Q: How does a binder grip a surface where oily and aromatic side chains lie among charged ones? It has to cover the former without stranding the latter. The target is a DUF6794 domain-containing protein from Monoglobus pectinilyticus, and the binder is a 91-residue minibinder.

Target: MNLYSEIENIFPTLESLFSEKDLLKFKNTRIIDLYRYHFGLGTWIRNNLIYPKDSVLCDLFIENGIEQPDDMSSFIIKLFHYYVWNKI

Starting binder: SEERRERLRRLRARLARAKREADEALRRAGLEGQVVLSEEELEEAKAIYARVLVENFTEEELEELRRNGSGYPLVSVRALERAYAEVRQEQ

The predicted pose of the binder on its target:
Amino acid sequence: MNLYSEIENIFPTLESLFSEKDLLKFKNTRIIDLYRYHFGLGTWIRNNLIYPKDSVLCDLFIENGIEQPDDMSSFIIKLFHYYVWNKI
Amino acid sequence: SEERRERLRRLRARLARAKREADEALRRAGLEGQVVLSEEELEEAKAIYARVLVENFTEEELEELRRNGSGYPLVSVRALERAYAEVRQEQ
């Protein structure tokens, strides 16, 4: 099972969490400012996709050498930002 | 040294647990369900994170984590200083 494939599979779910207005704001956020999403979106990602017992996504991150939850959610947010940017 | 590496490994494990505790505290404060935070909510989230960190670590331990490439959550040194002062006043 591939880490990037699993992350891509969650993008529609992440997108559904945003209003249209908030998604546009997220899209227009500079990469250097994405840290601002660490607590809102990032907390959601960690609590719902990383911390649950037996999370396949968490296991894939660990297999790929990413062991800290903050780094896992940061990685997902950056890829999601790229996805949103390229979609519109 | 090996002793230093093992101590840092234990500190990093404690940090991961403390950050999980902080994320739970954010959820209890109602901040987890909002994927986009206002500036006021962001400052509240930073304060909650900082408070959990200072409750779990000494200043020396946090500085050691900082020096050795272990990141804090996205909170400023000023936020940590405020949280530490608040904990002292409550004692």
């Amino acid at each position: 099972m591939n880490l990037y494939s699993e992350i891509e599979n969650i993008f529609p779910t992440l997108e559904s969490l945003f209003s249209e207005k908030d998604l546009l704001k997220f899209k227009n956020t500079r990469i250097i400012d994405l840290y601002r999403y660490h607590f809102g979106l990032g907390t959601w990602i960690r609590n719902n996709l990383i911390y649950p017992k037996d999370s396949v996504l968490c296991d894939l991150f660990i297999e790929n050498g990413i062991e800290q939850p903050d780094d896992m959610s940061s990685f997902i947010i950056k890829l999601f930002h790229y996805y949103v940017w390229n979609k519109i | 040294s090996e002793e230093r590496r093992e101590r840092l490994r234990r500190l990093r494990a404690r940090l991961a647990r403390a950050k999980r505790e902080a994320d739970e505290a954010l959820r209890r404060a109602g901040l987890e369900g909002q994927v986009v935070l206002s500036e006021e909510e962001l400052e509240e989230a930073k304060a909650i994170y900082a408070r959990v960190l200072v409750e779990n670590f000494t200043e020396e331990e946090l500085e050691e984590l900082r020096r050795n490439g272990s990141g804090y959550p996205l909170v400023s040194v000023r936020a940590l200083e405020r949280a530490y002062a608040e904990v002292r006043q409550e004692q």

A: The binder meets that surface with its first two helices and nearby loops. All the structures and binding effects here are computed, with none measured in a laboratory.

Q: The first candidate combines K19->H, E32->Q and Y49->D. Binder K19 forms a salt bridge with target D70, E32 touches target T43, W44, N47 and N48, and Y49 rests on target F39. Does predicted binding improve?

A: No, it is on a par, so the starting design stays. H19 hydrogen-bonds to target D70 and D49 still touches F39, while Q32 has no steady partner. A new contact between binder Y72 and target D70 may offset losses, but the individual effects cannot be separated.

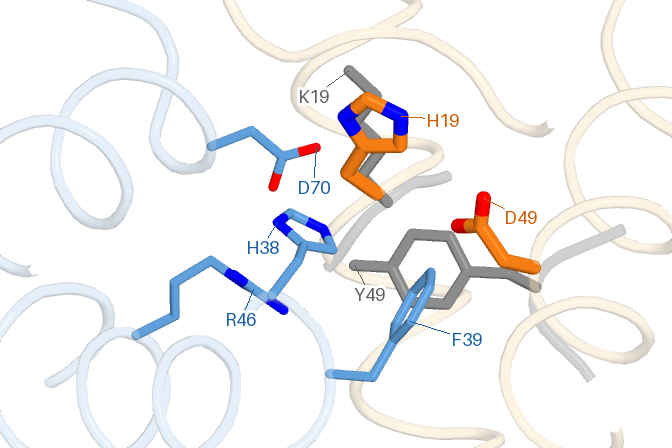
K19->H and Y49->D near target F39 and D70, with old side chains gray, new ones orange and target residues blue. Throughout, dashed lines are the polar contacts of just the one model drawn; some don't hold up in repeat predictions, and the text doesn't count them.

Q: L42, in helix 2, lies against target F39. Does L42->V improve or worsen predicted binding?

A: Neither; it looks neutral. The shorter valine only grazes the ring, suggesting that this contact has some slack.

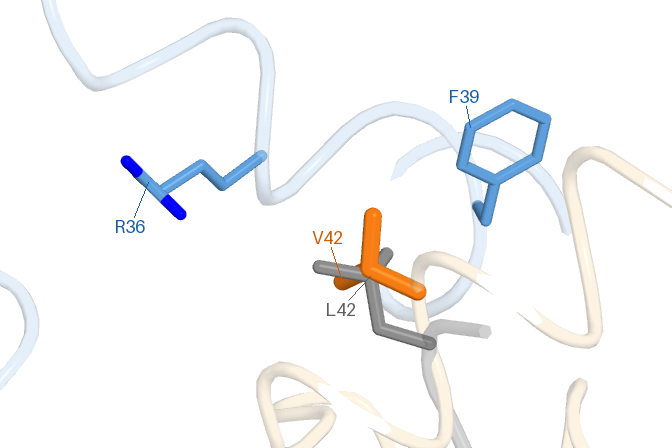
L42->V beside target R36 and F39.

Q: R20, in helix 1, touches target Y51 and hydrogen-bonds to its backbone. Would R20->E be preferred over the best design so far?

A: No, neither is predicted to bind better. Glutamate loses the hydrogen bond but still leans on Y51, so that bond and the positive charge seem dispensable.

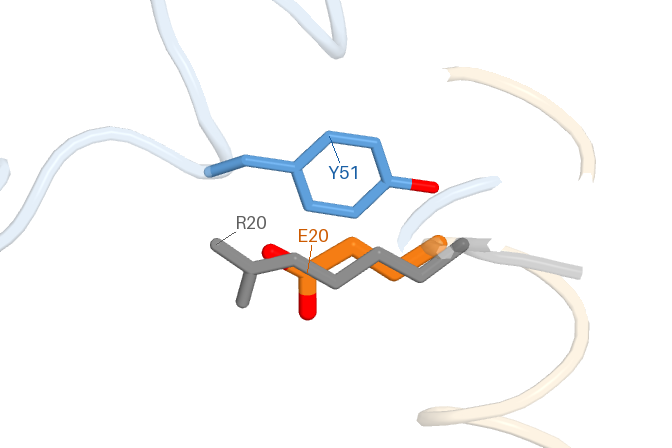
R20->E beside target Y51.

Q: Loop residue L74 contacts target H38. Does L74->T raise, lower or preserve predicted binding?

A: It preserves it. Threonine keeps the contact and adds a hydrogen bond to H38, perhaps trading oily surface for a polar interaction of similar worth.

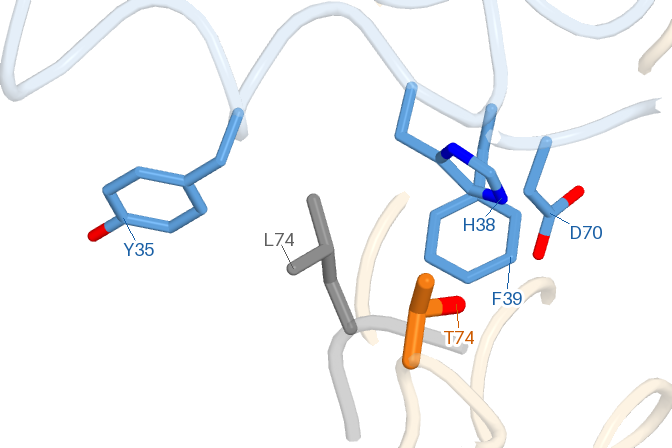
L74->T near target Y35, H38 and F39.

Q: A45, in helix 2, sits against target F39. Does A45->D improve predicted binding?

A: No, it declines sharply, and no reliable bound arrangement emerges. A larger, charged group probably fits poorly where a methyl meets the aromatic ring.

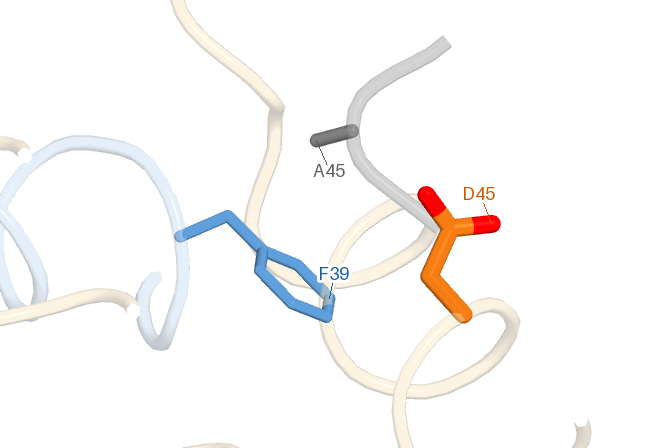
A45->D beside target F39, laid onto the earlier design's pose.

Q: Next come K19->L, R20->M and D23->I together, in helix 1. K19 pairs with target D70 and R20 touches target Y51. D23 forms a salt bridge with target R46 and hydrogen bonds with T43 and Y51. Is predicted binding better or worse?

A: Much worse, and the model cannot place the binder confidently. Three hydrophobic replacements probably leave the target's polar groups without partners, though this candidate cannot single out one mutation.

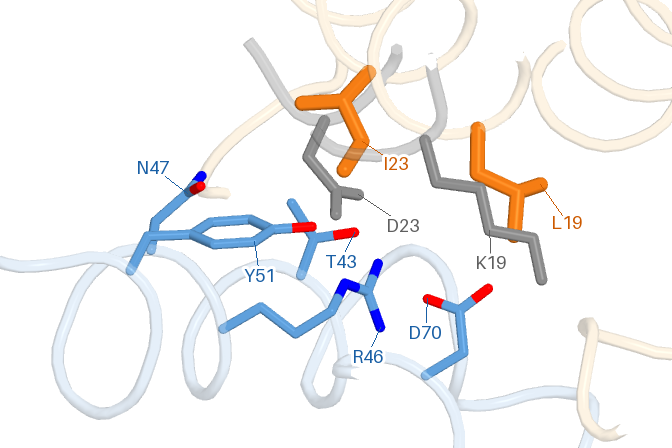
D23->I and K19->L near target T43, R46, Y51 and D70.

Q: Would A45->Q, replacing that methyl against target F39 with an uncharged amide, be preferred?

A: No, the best design so far is predicted to bind far better, and the candidate finds no convincing pose. Since aspartate and glutamine both fare badly, charge alone is an unlikely explanation. Size or polarity fits both.

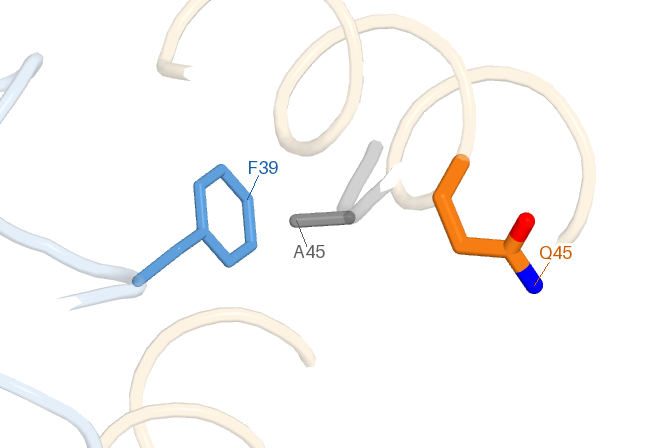
A45->Q beside target F39, laid onto the earlier design's pose.

Q: Loop residue L31 only brushes target F39 and G40. Does L31->I raise, lower or preserve predicted binding?

A: It preserves it. Isoleucine makes no steady contact, and binder D23, L26 and E32 lose some packing against target T43 at no evident cost. Position 31 appears peripheral.

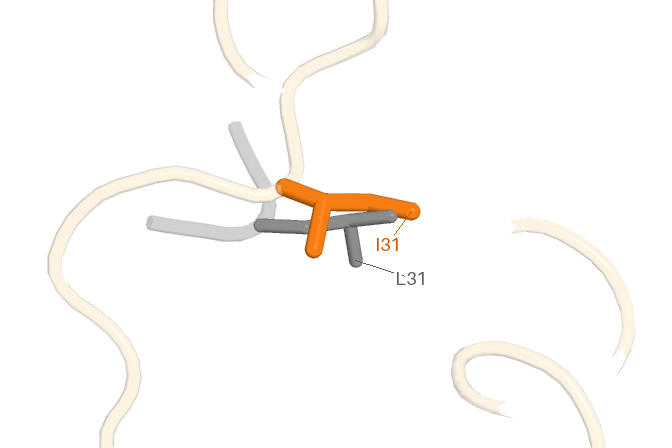
L31->I, with no target residue close enough to be drawn.

Q: D23->K alone reverses the charge that pairs with target R46, beside T43 and Y51. Does predicted binding improve?

A: No, it declines, and the pose becomes uncertain. Lysine probably repels the arginine, and it cannot accept hydrogen bonds as aspartate does.

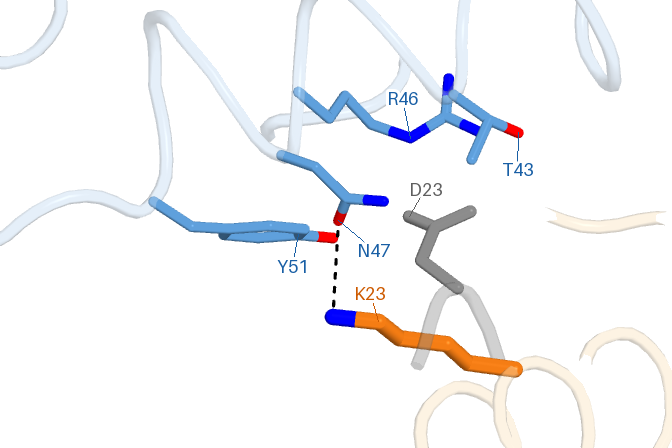
D23->K near target T43, R46, N47 and Y51.

Q: D23->F puts a ring in that same place among target T43, R46 and Y51. Does it improve or worsen predicted binding?

A: It worsens it greatly, again with no dependable pose. Phenylalanine is bulky and supplies neither the salt bridge nor the hydrogen bonds, which likely outweighs any aromatic packing.

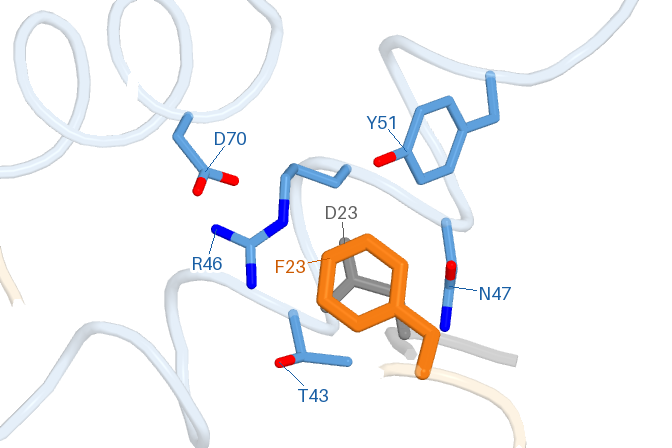
D23->F near target T43, R46, Y51 and D70.

Q: A16, in helix 1, hardly reaches target Q68. Would A16->I be preferred?

A: Yes, it is predicted to bind better and becomes the best design so far. Isoleucine packs against target Q68 and P69, plausibly filling space that alanine leaves empty. Binder D23 and R27 also gain hydrogen bonds to target N47, and D23 no longer sits close to the like-charged target D70, so a shift in seating may contribute.

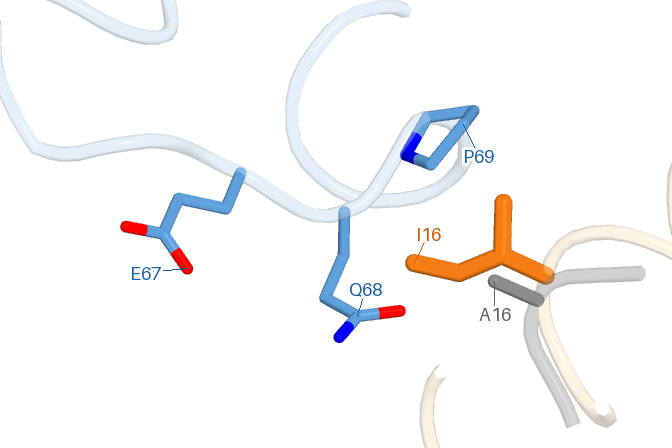
A16->I near target E67, Q68 and P69.

Q: With I16 in place, D23 engages target T43, R46, N47 and Y51. Does D23->E raise, lower or preserve predicted binding?

A: It lowers it substantially. Glutamate keeps the salt bridge to R46 but loses the hydrogen bonds and approaches the negative target D70. Binder I16, L26 and R27 lose contacts too. Taken with the other replacements, this suggests the site needs aspartate's short reach as well as its charge.

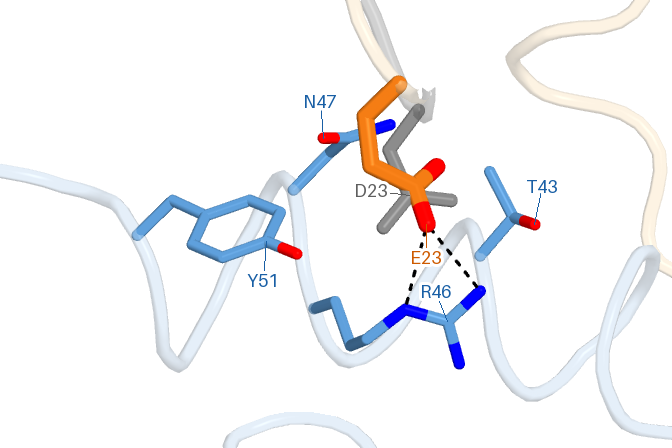
D23->E near target T43, R46, N47 and Y51.

Q: Binder K46, in helix 2, lies against target F39. Does K46->E improve predicted binding?

A: No, it is on a par, and the lysine stays. Glutamate scarcely touches the ring, and binder R27 loses its hydrogen bond to target N47. Neither change seems to matter much in this design.

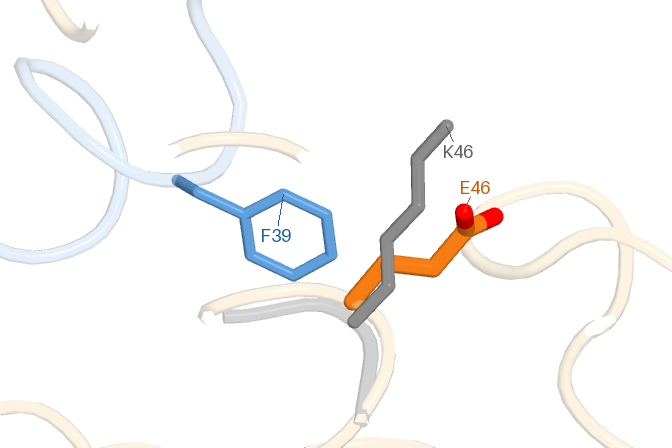
K46->E beside target F39.

Q: Binder V36, in the loop between the first two helices, touches target D22. Does V36->F improve or worsen predicted binding?

A: It improves it, and F36 is carried forward with I16. The ring packs against target K25, R36 and Y37. A tyrosine and the long hydrocarbon stems of two basic residues probably make better neighbors for it than an aspartate does for valine.

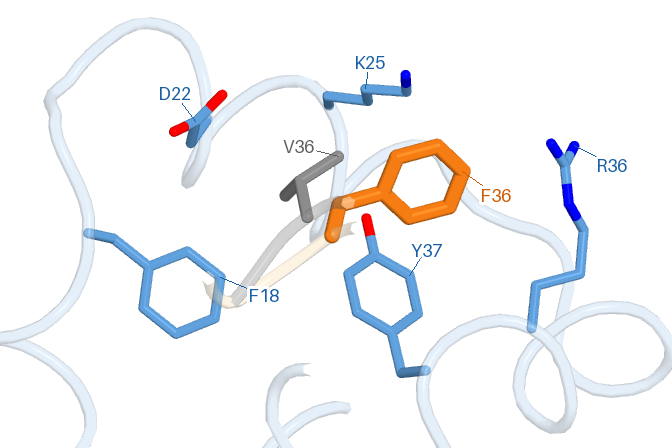
V36->F near target D22, K25, R36 and Y37.

Q: Now take R20->K, G33->A and Y49->F together. R20 touches target Y51 and bonds to its backbone, loop residue G33 has no steady partner, and Y49 rests on target F39. Would this candidate be preferred?

A: Yes, it is predicted to bind better, so all three join the best design so far. K20 still touches Y51 without the hydrogen bond, A33 makes no steady contact, and F49 stays on F39. Binder L74 gains a contact with target Y35. Alanine might stiffen the loop and phenylalanine might suit an oily neighbor, but no mutation can be credited individually.

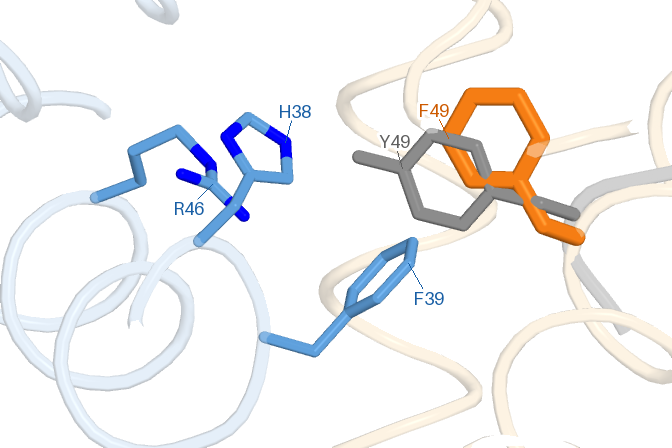
Y49->F near target H38, F39 and R46.

Q: In this design, binder K46 only skims target F39. Does K46->E raise, lower or preserve predicted binding here?

A: It lowers it, so the lysine stays. Glutamate has no steady target contact. Binder L37 loses a backbone hydrogen bond to target R36, P73 leaves target H38, and L74 moves from target Y35 to H38. Because the same mutation is neutral earlier, its cost seems indirect and dependent on the surrounding sequence. The contacts do not reveal why.

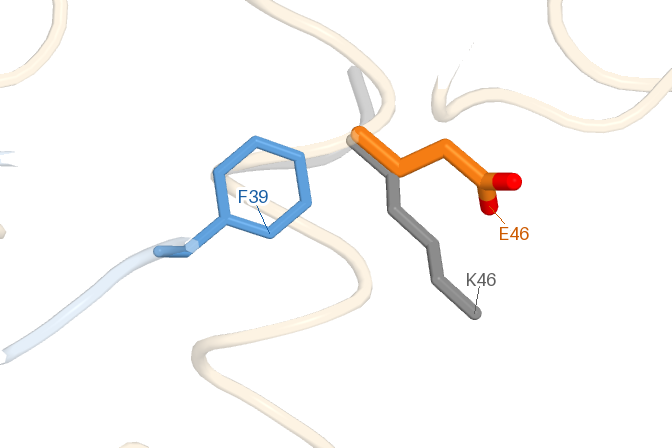
K46->E beside target F39.

Q: Which design is best overall?

A: The one carrying A16->I, R20->K, G33->A, V36->F and Y49->F. It is predicted to bind far better than the start, with a confidently modelled interface.

Final binder: SEERRERLRRLRARLIRAKKEADEALRRAGLEAQVFLSEEELEEAKAIFARVLVENFTEEELEELRRNGSGYPLVSVRALERAYAEVRQEQ

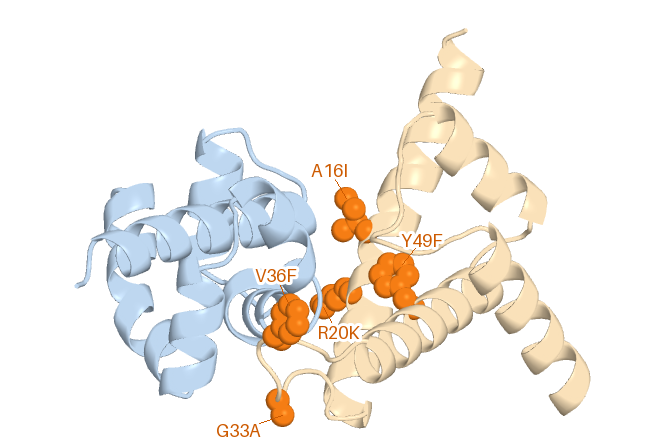
The final complex, with the target pale blue, the binder pale orange and side chains that differ from the start as orange spheres.

Q: What does this target want from a binder?

A: The predictions favor aspartate at binder position 23, pairing with target R46 and hydrogen-bonding to Y51. Around target F39 they favor a hydrophobic cradle of binder L26, L37, L42, F49, P73 and L74, with a small alanine at 45. They reward larger hydrophobic side chains where there is room, namely isoleucine at 16 against target Q68 and P69, and phenylalanine at 36 against target K25, R36 and Y37.

The modelled interface also includes backbone hydrogen bonds from binder V35 and L37 to target L41 and R36, and salt bridges from binder K19 and E39 to target D70 and R36, though none is tested in isolation. Binder positions 20, 31, 42 and 74 tolerate the single mutations tried. The predictions argue against a longer, positive or oily residue at 23, a larger polar one at 45, and glutamate at 46 in the final design.